The starting design is a 123-residue nanobody (VHH) that finds no well-defined seat on its target, a ferrous iron transporter FeoA-like domain-containing protein from Bacillota. All structures and binding changes described here are computational predictions, not observations.

Target sequence: MNQHPIPLNQLPIGQKANITTISSDGRIKRRMHDLGLIDGTEIKPLYKSPAGNPVAYLIRGAVIALRSDISENIIVSLS

Starting nanobody: EVQLLESGGGEVQPGGSLRLSCAASGFTFSSYPMSWYRQAPGKQREWVSTILTDGETYYAESVKGRFTISRDNAKNTLYLQMSSLRAEDTAVYYCARLEEPDGYEIAIVERVWGQGTLVTVKP

Structure prediction before any mutation:
Amino acid sequence: MNQHPIPLNQLPIGQKANITTISSDGRIKRRMHDLGLIDGTEIKPLYKSPAGNPVAYLIRGAVIALRSDISENIIVSLS
Amino acid sequence: EVQLLESGGGEVQPGGSLRLSCAASGFTFSSYPMSWYRQAPGKQREWVSTILTDGETYYAESVKGRFTISRDNAKNTLYLQMSSLRAEDTAVYYCARLEEPDGYEIAIVERVWGQGTLVTVKP
């Protein structure tokens, strides 16, 4: 099992990873779960906004932008 | 004013090929990432492929090696070359313009869609 967890906002563009932990709470966590961001979900950063934040991610067939203050609370493991 | 119009769908035998086109108008085509999606009857819409403004391409695992996304910025047209088609590829195919993400905590960036073109793979 690959054991190199990092915050999602440190994942390089184009690199696949799987969600292992979401430490956000309340409204934000509920919204993430509604969009399919749950443990085990594969995620890949696709491109950055011109300022570098937020970043667009491929998640369960949708492209979703996440700000870094959201993505820092999502821990992923590389495959 | 912004419009995406898919074409090129049709009936094809398994193992066959089709090329889908998406004509774009009303915006600066070269400035936006573009994607293809598909929806089979009774299923949720699923992502197929994305091409970025710099030409980098990404594919769903189910189509990798069989489908090729491309764009012609001079003609404002997005393409999907499909080969080795299977019954499971039967769906309505949609192109989508992806928005630049800006400022939102969590935002769905697929804001502009075409009307779709039907691909049917039959034995």

Numbering runs sequentially along each chain, with no antibody scheme. Mutations are always in the binder, and target residues are labelled as such.

## Variant 1

For Pro101→Thr + Tyr104→Ile + Glu105→Asp + Ala107→Thr, all in CDR3, the predicted strength of binding shrinks. Neither design docks convincingly, so contacts cannot explain the drop. The start remains the running best.

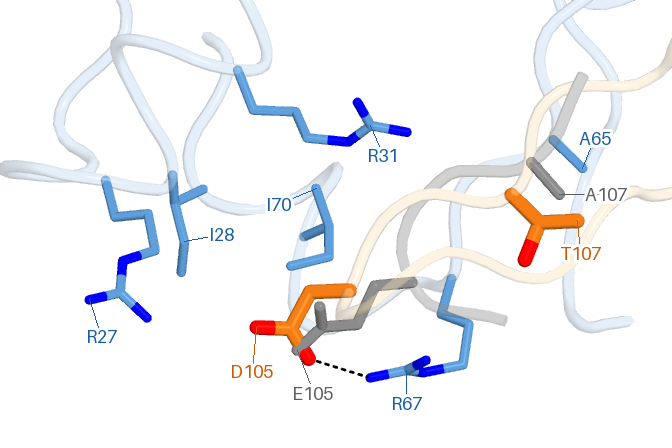
Glu105→Asp and Ala107→Thr near target Arg27, Ala65 and Arg67, with old side chains gray, new ones orange and target residues blue. Each close-up shows one of several predicted models, with close polar atoms joined by dashes; the description keeps to bonds found in a majority of the models.

## Variant 2

Pro33→Ile + Leu52→Gln + Ile108→Pro brings a large predicted gain in complex formation. A defined pose appears: Ile33 in CDR1 rests against target Tyr47, Gln52 in CDR2 hydrogen-bonds to the backbone of target Lys48, and Pro108 in CDR3 grazes target Arg31, Leu35, Val63 and Ile64. Proline may also stiffen the loop, though no mutation can be credited alone. All three carry forward.

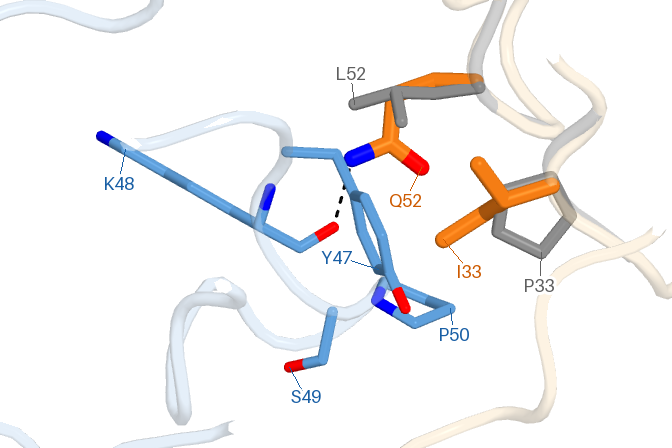
Leu52→Gln and Pro33→Ile by target Tyr47 to Pro50, with the old binder laid onto the new pose.

## Variant 3

With Gln52→Leu + Glu100→Asp + Tyr104→Thr, the binder is expected to bind less avidly. Leu52 reaches target Tyr47 but lacks the amide to bond with target Lys48. Both CDR3 replacements keep their predecessors' contacts, while binder Glu105 ends up near target Asp69. The lost bond or repulsion between these acids could contribute.

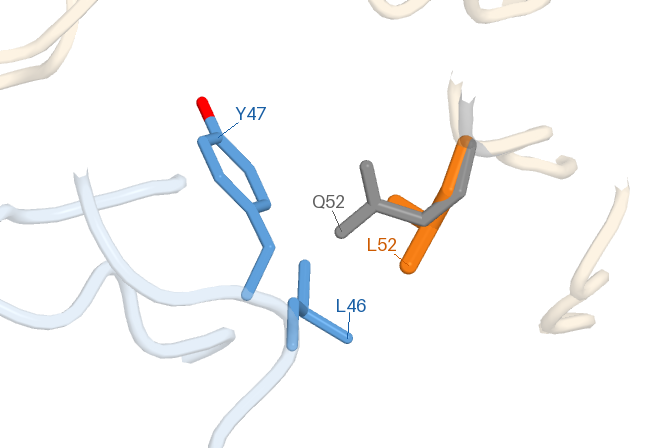
Gln52→Leu near target Leu46 and Tyr47, with the old binder laid onto the new pose.

## Variant 4

With Leu98→Val + Glu100→Ile + Glu105→Asp in CDR3, the modelled binder holds the target less firmly. Val98 still meets target Tyr47, Ile100 trades target Pro50 for Tyr47, Ser49 and Pro54, and Asp105 gains a salt bridge to target Arg27. However, Ile33 loses target Tyr47, and Pro101 loses target Pro54 and Ala65. The new contacts seem to displace more useful ones.

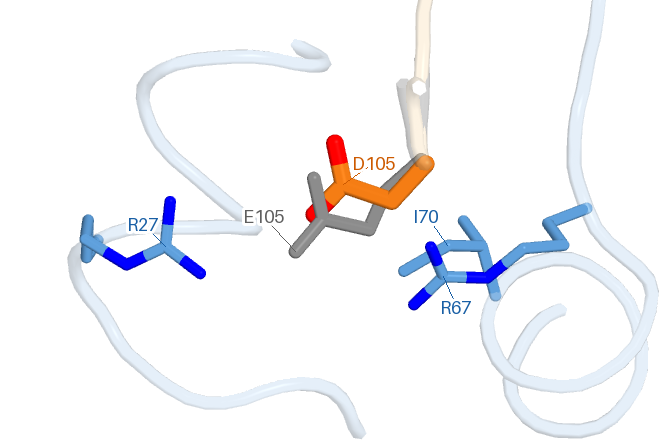
Glu105→Asp with target Arg27, Arg67 and Ile70.

## Variant 5

The predicted effect of Val109→Ile on binding is positive. This CDR3 residue keeps its backbone hydrogen bond and side-chain contact with target Val63, and now also reaches target Ala65. Isoleucine is β-branched like valine, so it probably preserves the strand pairing while its extra carbon fills a little space. Ile109 joins the running best.

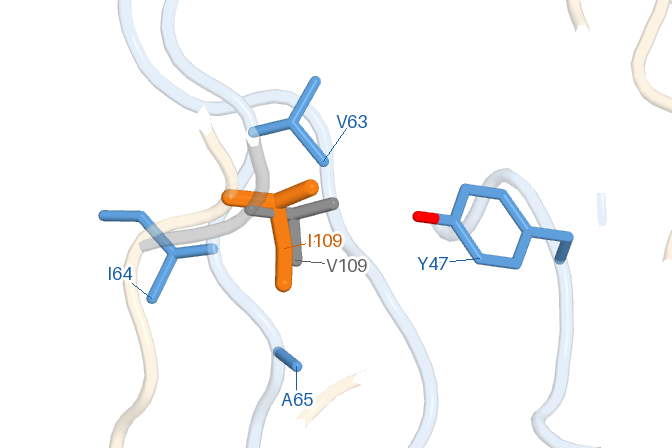
Val109→Ile beside target Tyr47, Val63, Ile64 and Ala65.

## Variant 6

For Pro101→Leu, computed binding strength shrinks sharply. Proline lies against target Pro54 and Ala65; leucine keeps the first, loses the second and adds target Tyr47 and Ser49. In this version of CDR3, proline's fit or its restraint on the backbone may matter more than extra reach.

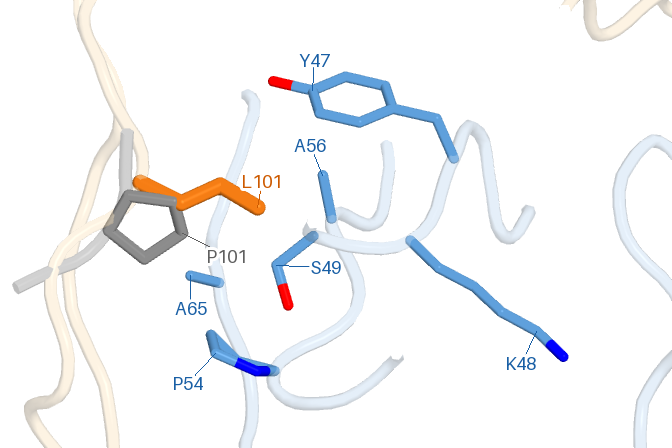
Pro101→Leu among target Tyr47, Ser49, Pro54 and Ala65.

## Variant 7

Gln52→Ser + Tyr58→Arg + Glu105→Asp + Arg111→Trp means a large predicted loss in complex formation. No reliable pose remains. In the running best, Gln52 and Arg111 bond to the target backbone at Lys48 and Gly61, Tyr58 covers target Ile13 and Leu46 to Lys48, and Glu105 pairs with target Arg27. Disturbing CDR2 and CDR3 anchors together may be too much.

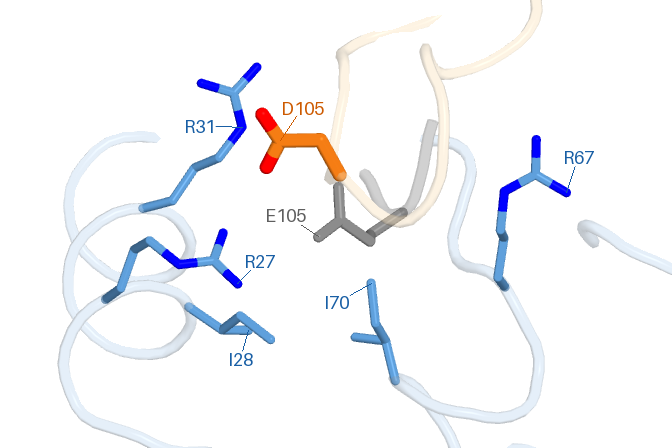
Glu105→Asp near target Arg27, Arg31, Arg67 and Ile70.

## Variant 8

With Ile33→Leu + Asp54→Ala + Tyr58→Trp + Leu98→Ile, the binder is predicted to bind far less avidly. Trp58 loses target Leu46, Ile98 only brushes target Tyr47, and Ala54 leaves target Pro50, which Leu33 picks up. Despite new contacts elsewhere, Gly103 and Arg111 lose their hydrogen bonds to target Arg67 and Gly61. Changes of shape apparently spread along CDR3, even when the chemistry is mostly conserved.

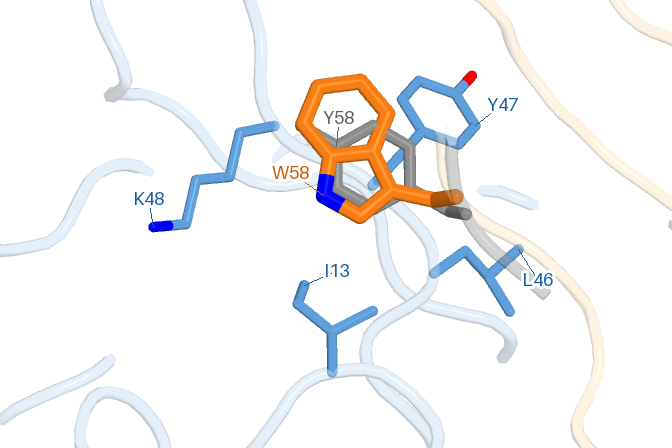
Tyr58→Trp against target Ile13, Leu46, Tyr47 and Lys48.

## Variant 9

With Thr50→Glu + Gln52→Ser + Ile109→Val, the modelled grip is much weaker. The pose becomes uncertain. Valine undoes an earlier gain, serine may be too short to reach target Lys48, and glutamate puts a charge where Thr50 of CDR2 meets target Tyr47. Burying that charge would plausibly be costly.

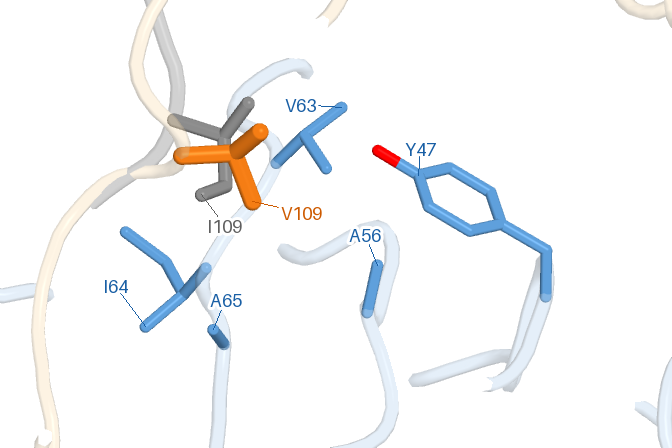
Ile109→Val near target Tyr47, Val63 and Ala65.

## Variant 10

The computed effect of Ile33→Trp + Pro101→His + Gly103→Glu + Glu105→Asp on binding is strongly negative. The binder no longer settles in a clear position. Larger side chains replace Ile33, Pro101 and Gly103, which sit against target Tyr47, Pro54 and Arg67 respectively, so crowding is one possible cause.

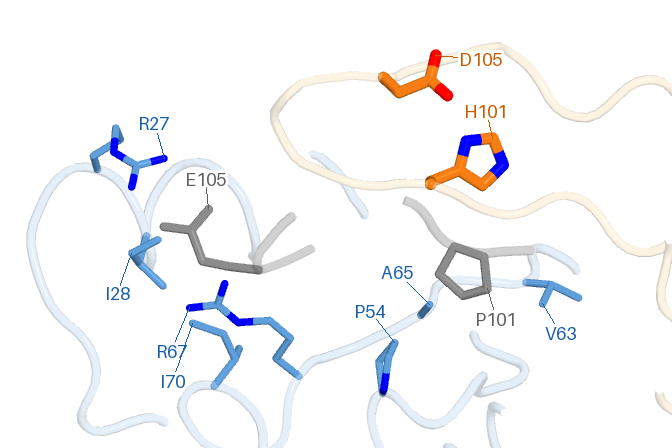
Glu105→Asp and Pro101→His laid onto the earlier pose, near target Arg27, Pro54, Ala65 and Arg67.

## Variant 11

For Thr50→Leu + Pro101→Thr + Ala107→Ser + Pro108→Glu, predicted binding strength falls steeply. Leu50 still touches target Tyr47, and Ser107 keeps the backbone bond to target Ala65, but Thr101 loses its contact with that alanine. Glu108 meets target Ile64 instead of Leu35. Added polarity probably suits this hydrophobic stretch poorly.

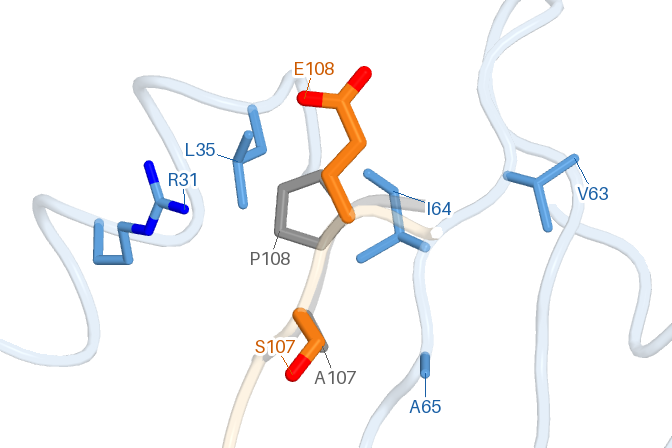
Pro108→Glu and Ala107→Ser beside target Leu35, Ile64 and Ala65.

## Variant 12

Thr50→Leu + Tyr58→Val + Pro108→Tyr + Arg111→Ile gives a predicted loss in complex formation. Leu50 and Tyr108 broaden their contacts, but the small Val58 retains only target Ile13. Ile111 cannot make arginine's bond to target Gly61, and Gln52 lets go of target Lys48 and Pro50. The extra hydrophobic contact apparently fails to compensate.

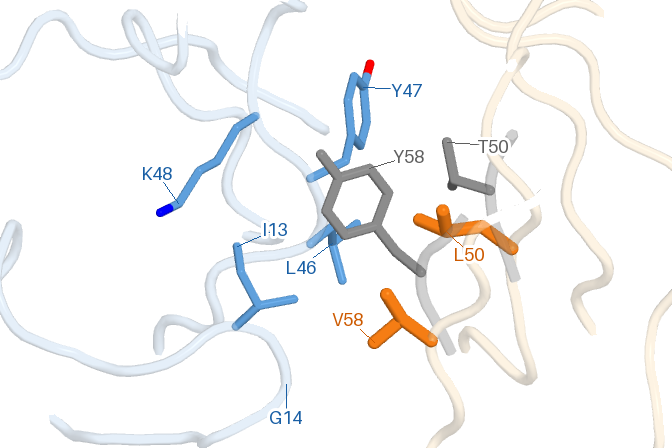
Tyr58→Val and Thr50→Leu with target Ile13, Leu46, Tyr47 and Lys48.

## Variant 13

With Gln52→Ile, the binder is expected to bind about as before. Isoleucine gives up the hydrogen bond to target Lys48, keeps target Pro50 and adds target Tyr47. Packing can seemingly replace this bond, which cautions against blaming variant 3 on its loss alone. The running best keeps Gln52.

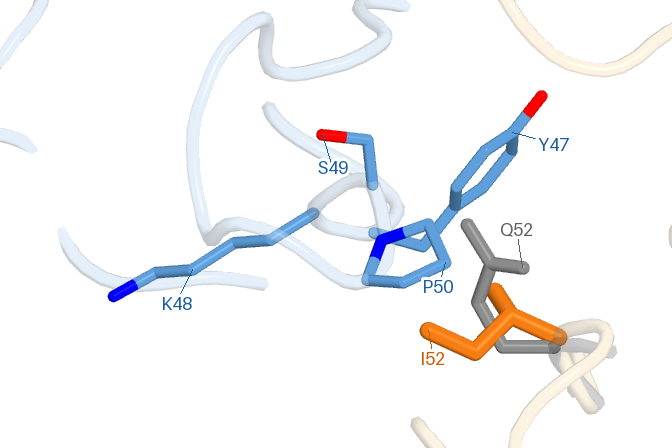
Gln52→Ile alongside target Tyr47 to Pro50.

## Variant 14

With Glu56→Ser + Pro101→Leu + Asp102→Gly + Gly103→Tyr, the modelled binder holds the target more firmly. Leu101 spreads over target Tyr47, Ser49, Pro54, Val55 and Ala56. Tyr103 lies against target Arg67 in place of glycine's backbone bond, and Glu105 gains a salt bridge to that arginine. Gly102 skims target Pro54, while position 56 in CDR2 still makes no lasting contact.

Leu101 alone does badly in variant 6, so context matters: perhaps the flexible glycine next door lets it settle in. All four mutations carry forward.

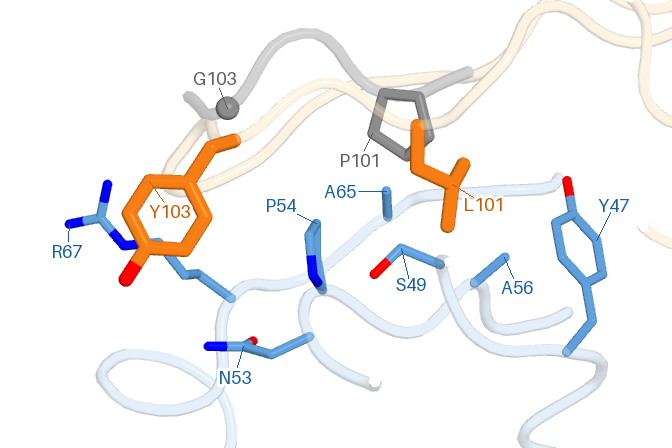
Pro101→Leu and Gly103→Tyr among target Tyr47, Pro54, Ala56 and Arg67.

## Variant 15

The predicted effect of Ile33→Leu + Tyr58→Trp + Ile109→Trp on binding is strongly negative. No convincing pose survives. Tryptophan may be too large for Ile109's place against target Val63 and Ala65, but the other two mutations also appear in the poorly performing variant 8, so the blame is unresolved.

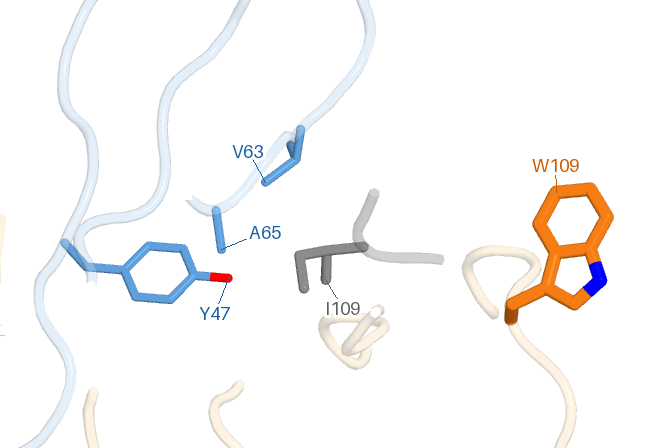
Ile109→Trp laid onto the earlier pose, by target Tyr47, Val63 and Ala65.

## Variant 16

For Ile106→Trp + Ala107→Val + Ile109→Phe, computed binding strength drops greatly. Docking becomes uncertain. In the running best, Ile106 nestles among target Arg31, Leu66 and Ile70, while Ala107 and Ile109 pair with the target strand. Enlarging all three could push the two backbones apart.

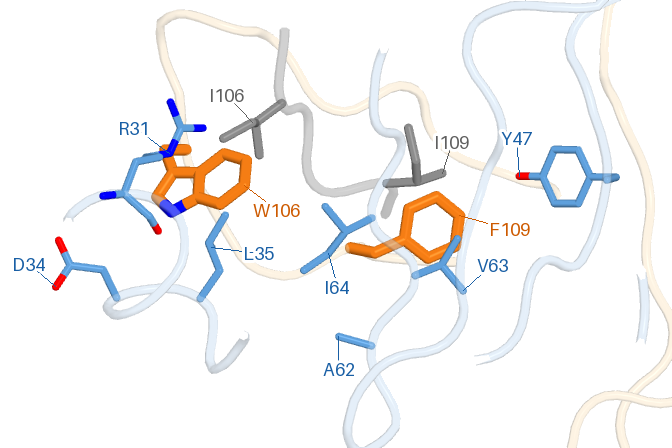
Ile106→Trp and Ile109→Phe laid onto the earlier pose, near target Arg31, Leu35, Tyr47 and Val63.

## Variant 17

Thr53→Ser brings a predicted loss in complex formation. Removing one methyl group in CDR2 ends a glancing contact with target Pro50, and neighbouring Gln52 loses that proline too. Threonine may help shape the loop more than its light contact suggests.

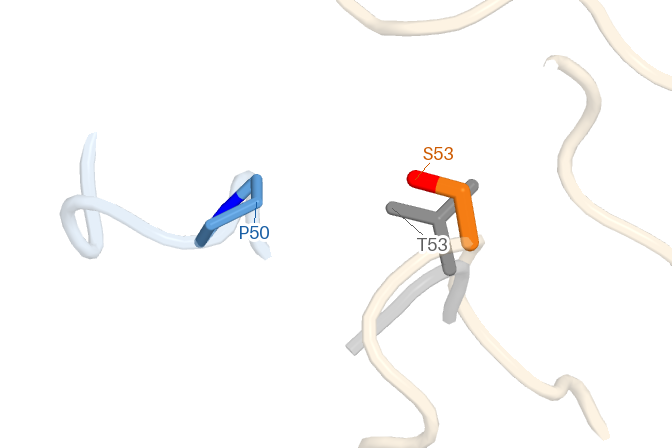
Thr53→Ser near target Pro50.

## Variant 18

With Gln52→Met + Glu105→Ser + Ile106→Thr, the binder is expected to bind far less avidly. It adopts a different pose, with Met52 on target Tyr47 and Ser49. Ser105 offers a backbone bond to target Arg31 in place of salt bridges to target Arg27 and Arg67, and Thr106 merely grazes target Arg31. Losing charge and hydrophobic bulk together probably unseats CDR3.

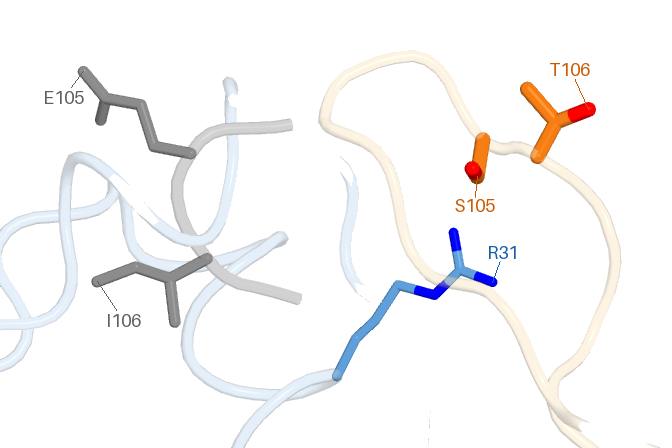
Glu105→Ser and Ile106→Thr by target Arg31, with the old binder laid onto the new pose.

## Variant 19

With Thr50→Ser + Gly102→Val + Ile109→Phe, the modelled hold is much weaker. The binder has no dependable pose. Serine trims a side chain facing target Tyr47, valine restricts the loop, and phenylalanine may crowd target Val63 and Ala65. Any of these could contribute.

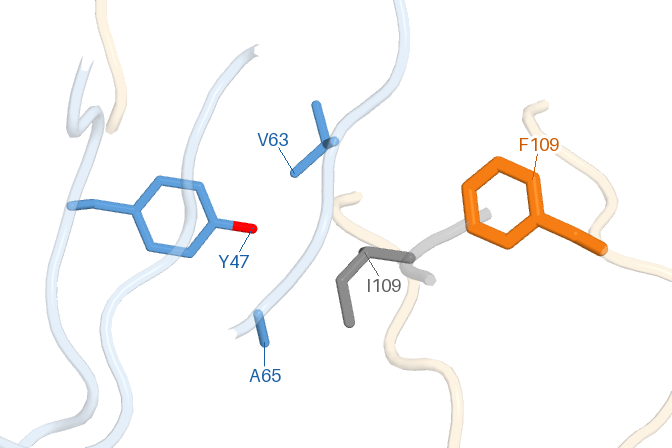
Ile109→Phe laid onto the earlier pose, beside target Tyr47, Val63 and Ala65.

## The overall best

Variant 14 is the best design, with a confidently modelled interface and far better predicted binding than the start. It carries Pro33→Ile + Leu52→Gln + Glu56→Ser + Pro101→Leu + Asp102→Gly + Gly103→Tyr + Ile108→Pro + Val109→Ile.

Final nanobody: EVQLLESGGGEVQPGGSLRLSCAASGFTFSSYIMSWYRQAPGKQREWVSTIQTDGSTYYAESVKGRFTISRDNAKNTLYLQMSSLRAEDTAVYYCARLEELGYYEIAPIERVWGQGTLVTVKP

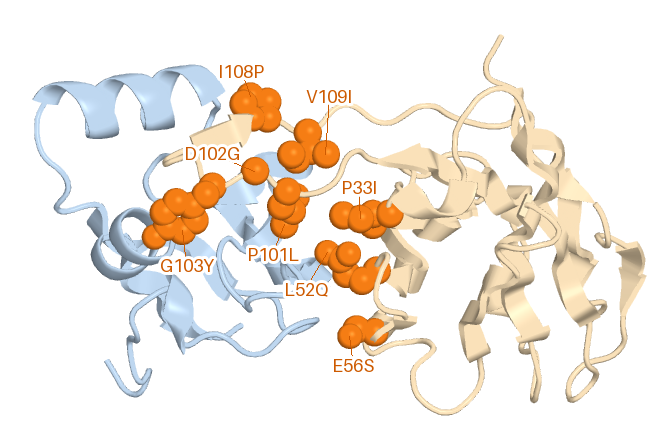
The final complex, target pale blue and binder pale orange, with side chains that differ from the start as orange spheres.

The predictions favor a CDR3 that pairs backbone to backbone with the target, through binder positions 105, 107 and 109 opposite target Arg67, Ala65 and Val63. The preferred side chains are glutamate at 105 for target Arg27 and Arg67, isoleucine at 106 and 109, and compact alanine and proline between them. Binder Arg111 adds a bond to target Gly61.

They also favor enclosing target Tyr47 with binder Ile33, Thr50, Tyr58, Leu98 and Leu101, the last succeeding only alongside Ser56, Gly102 and Tyr103. Binder position 52 accepts glutamine or isoleucine, and 53 prefers threonine to serine. Judging from combined mutations, the things to avoid are aromatics at 109, acids at 50 or 108, replacing Tyr58, and shrinking Glu105 and Ile106.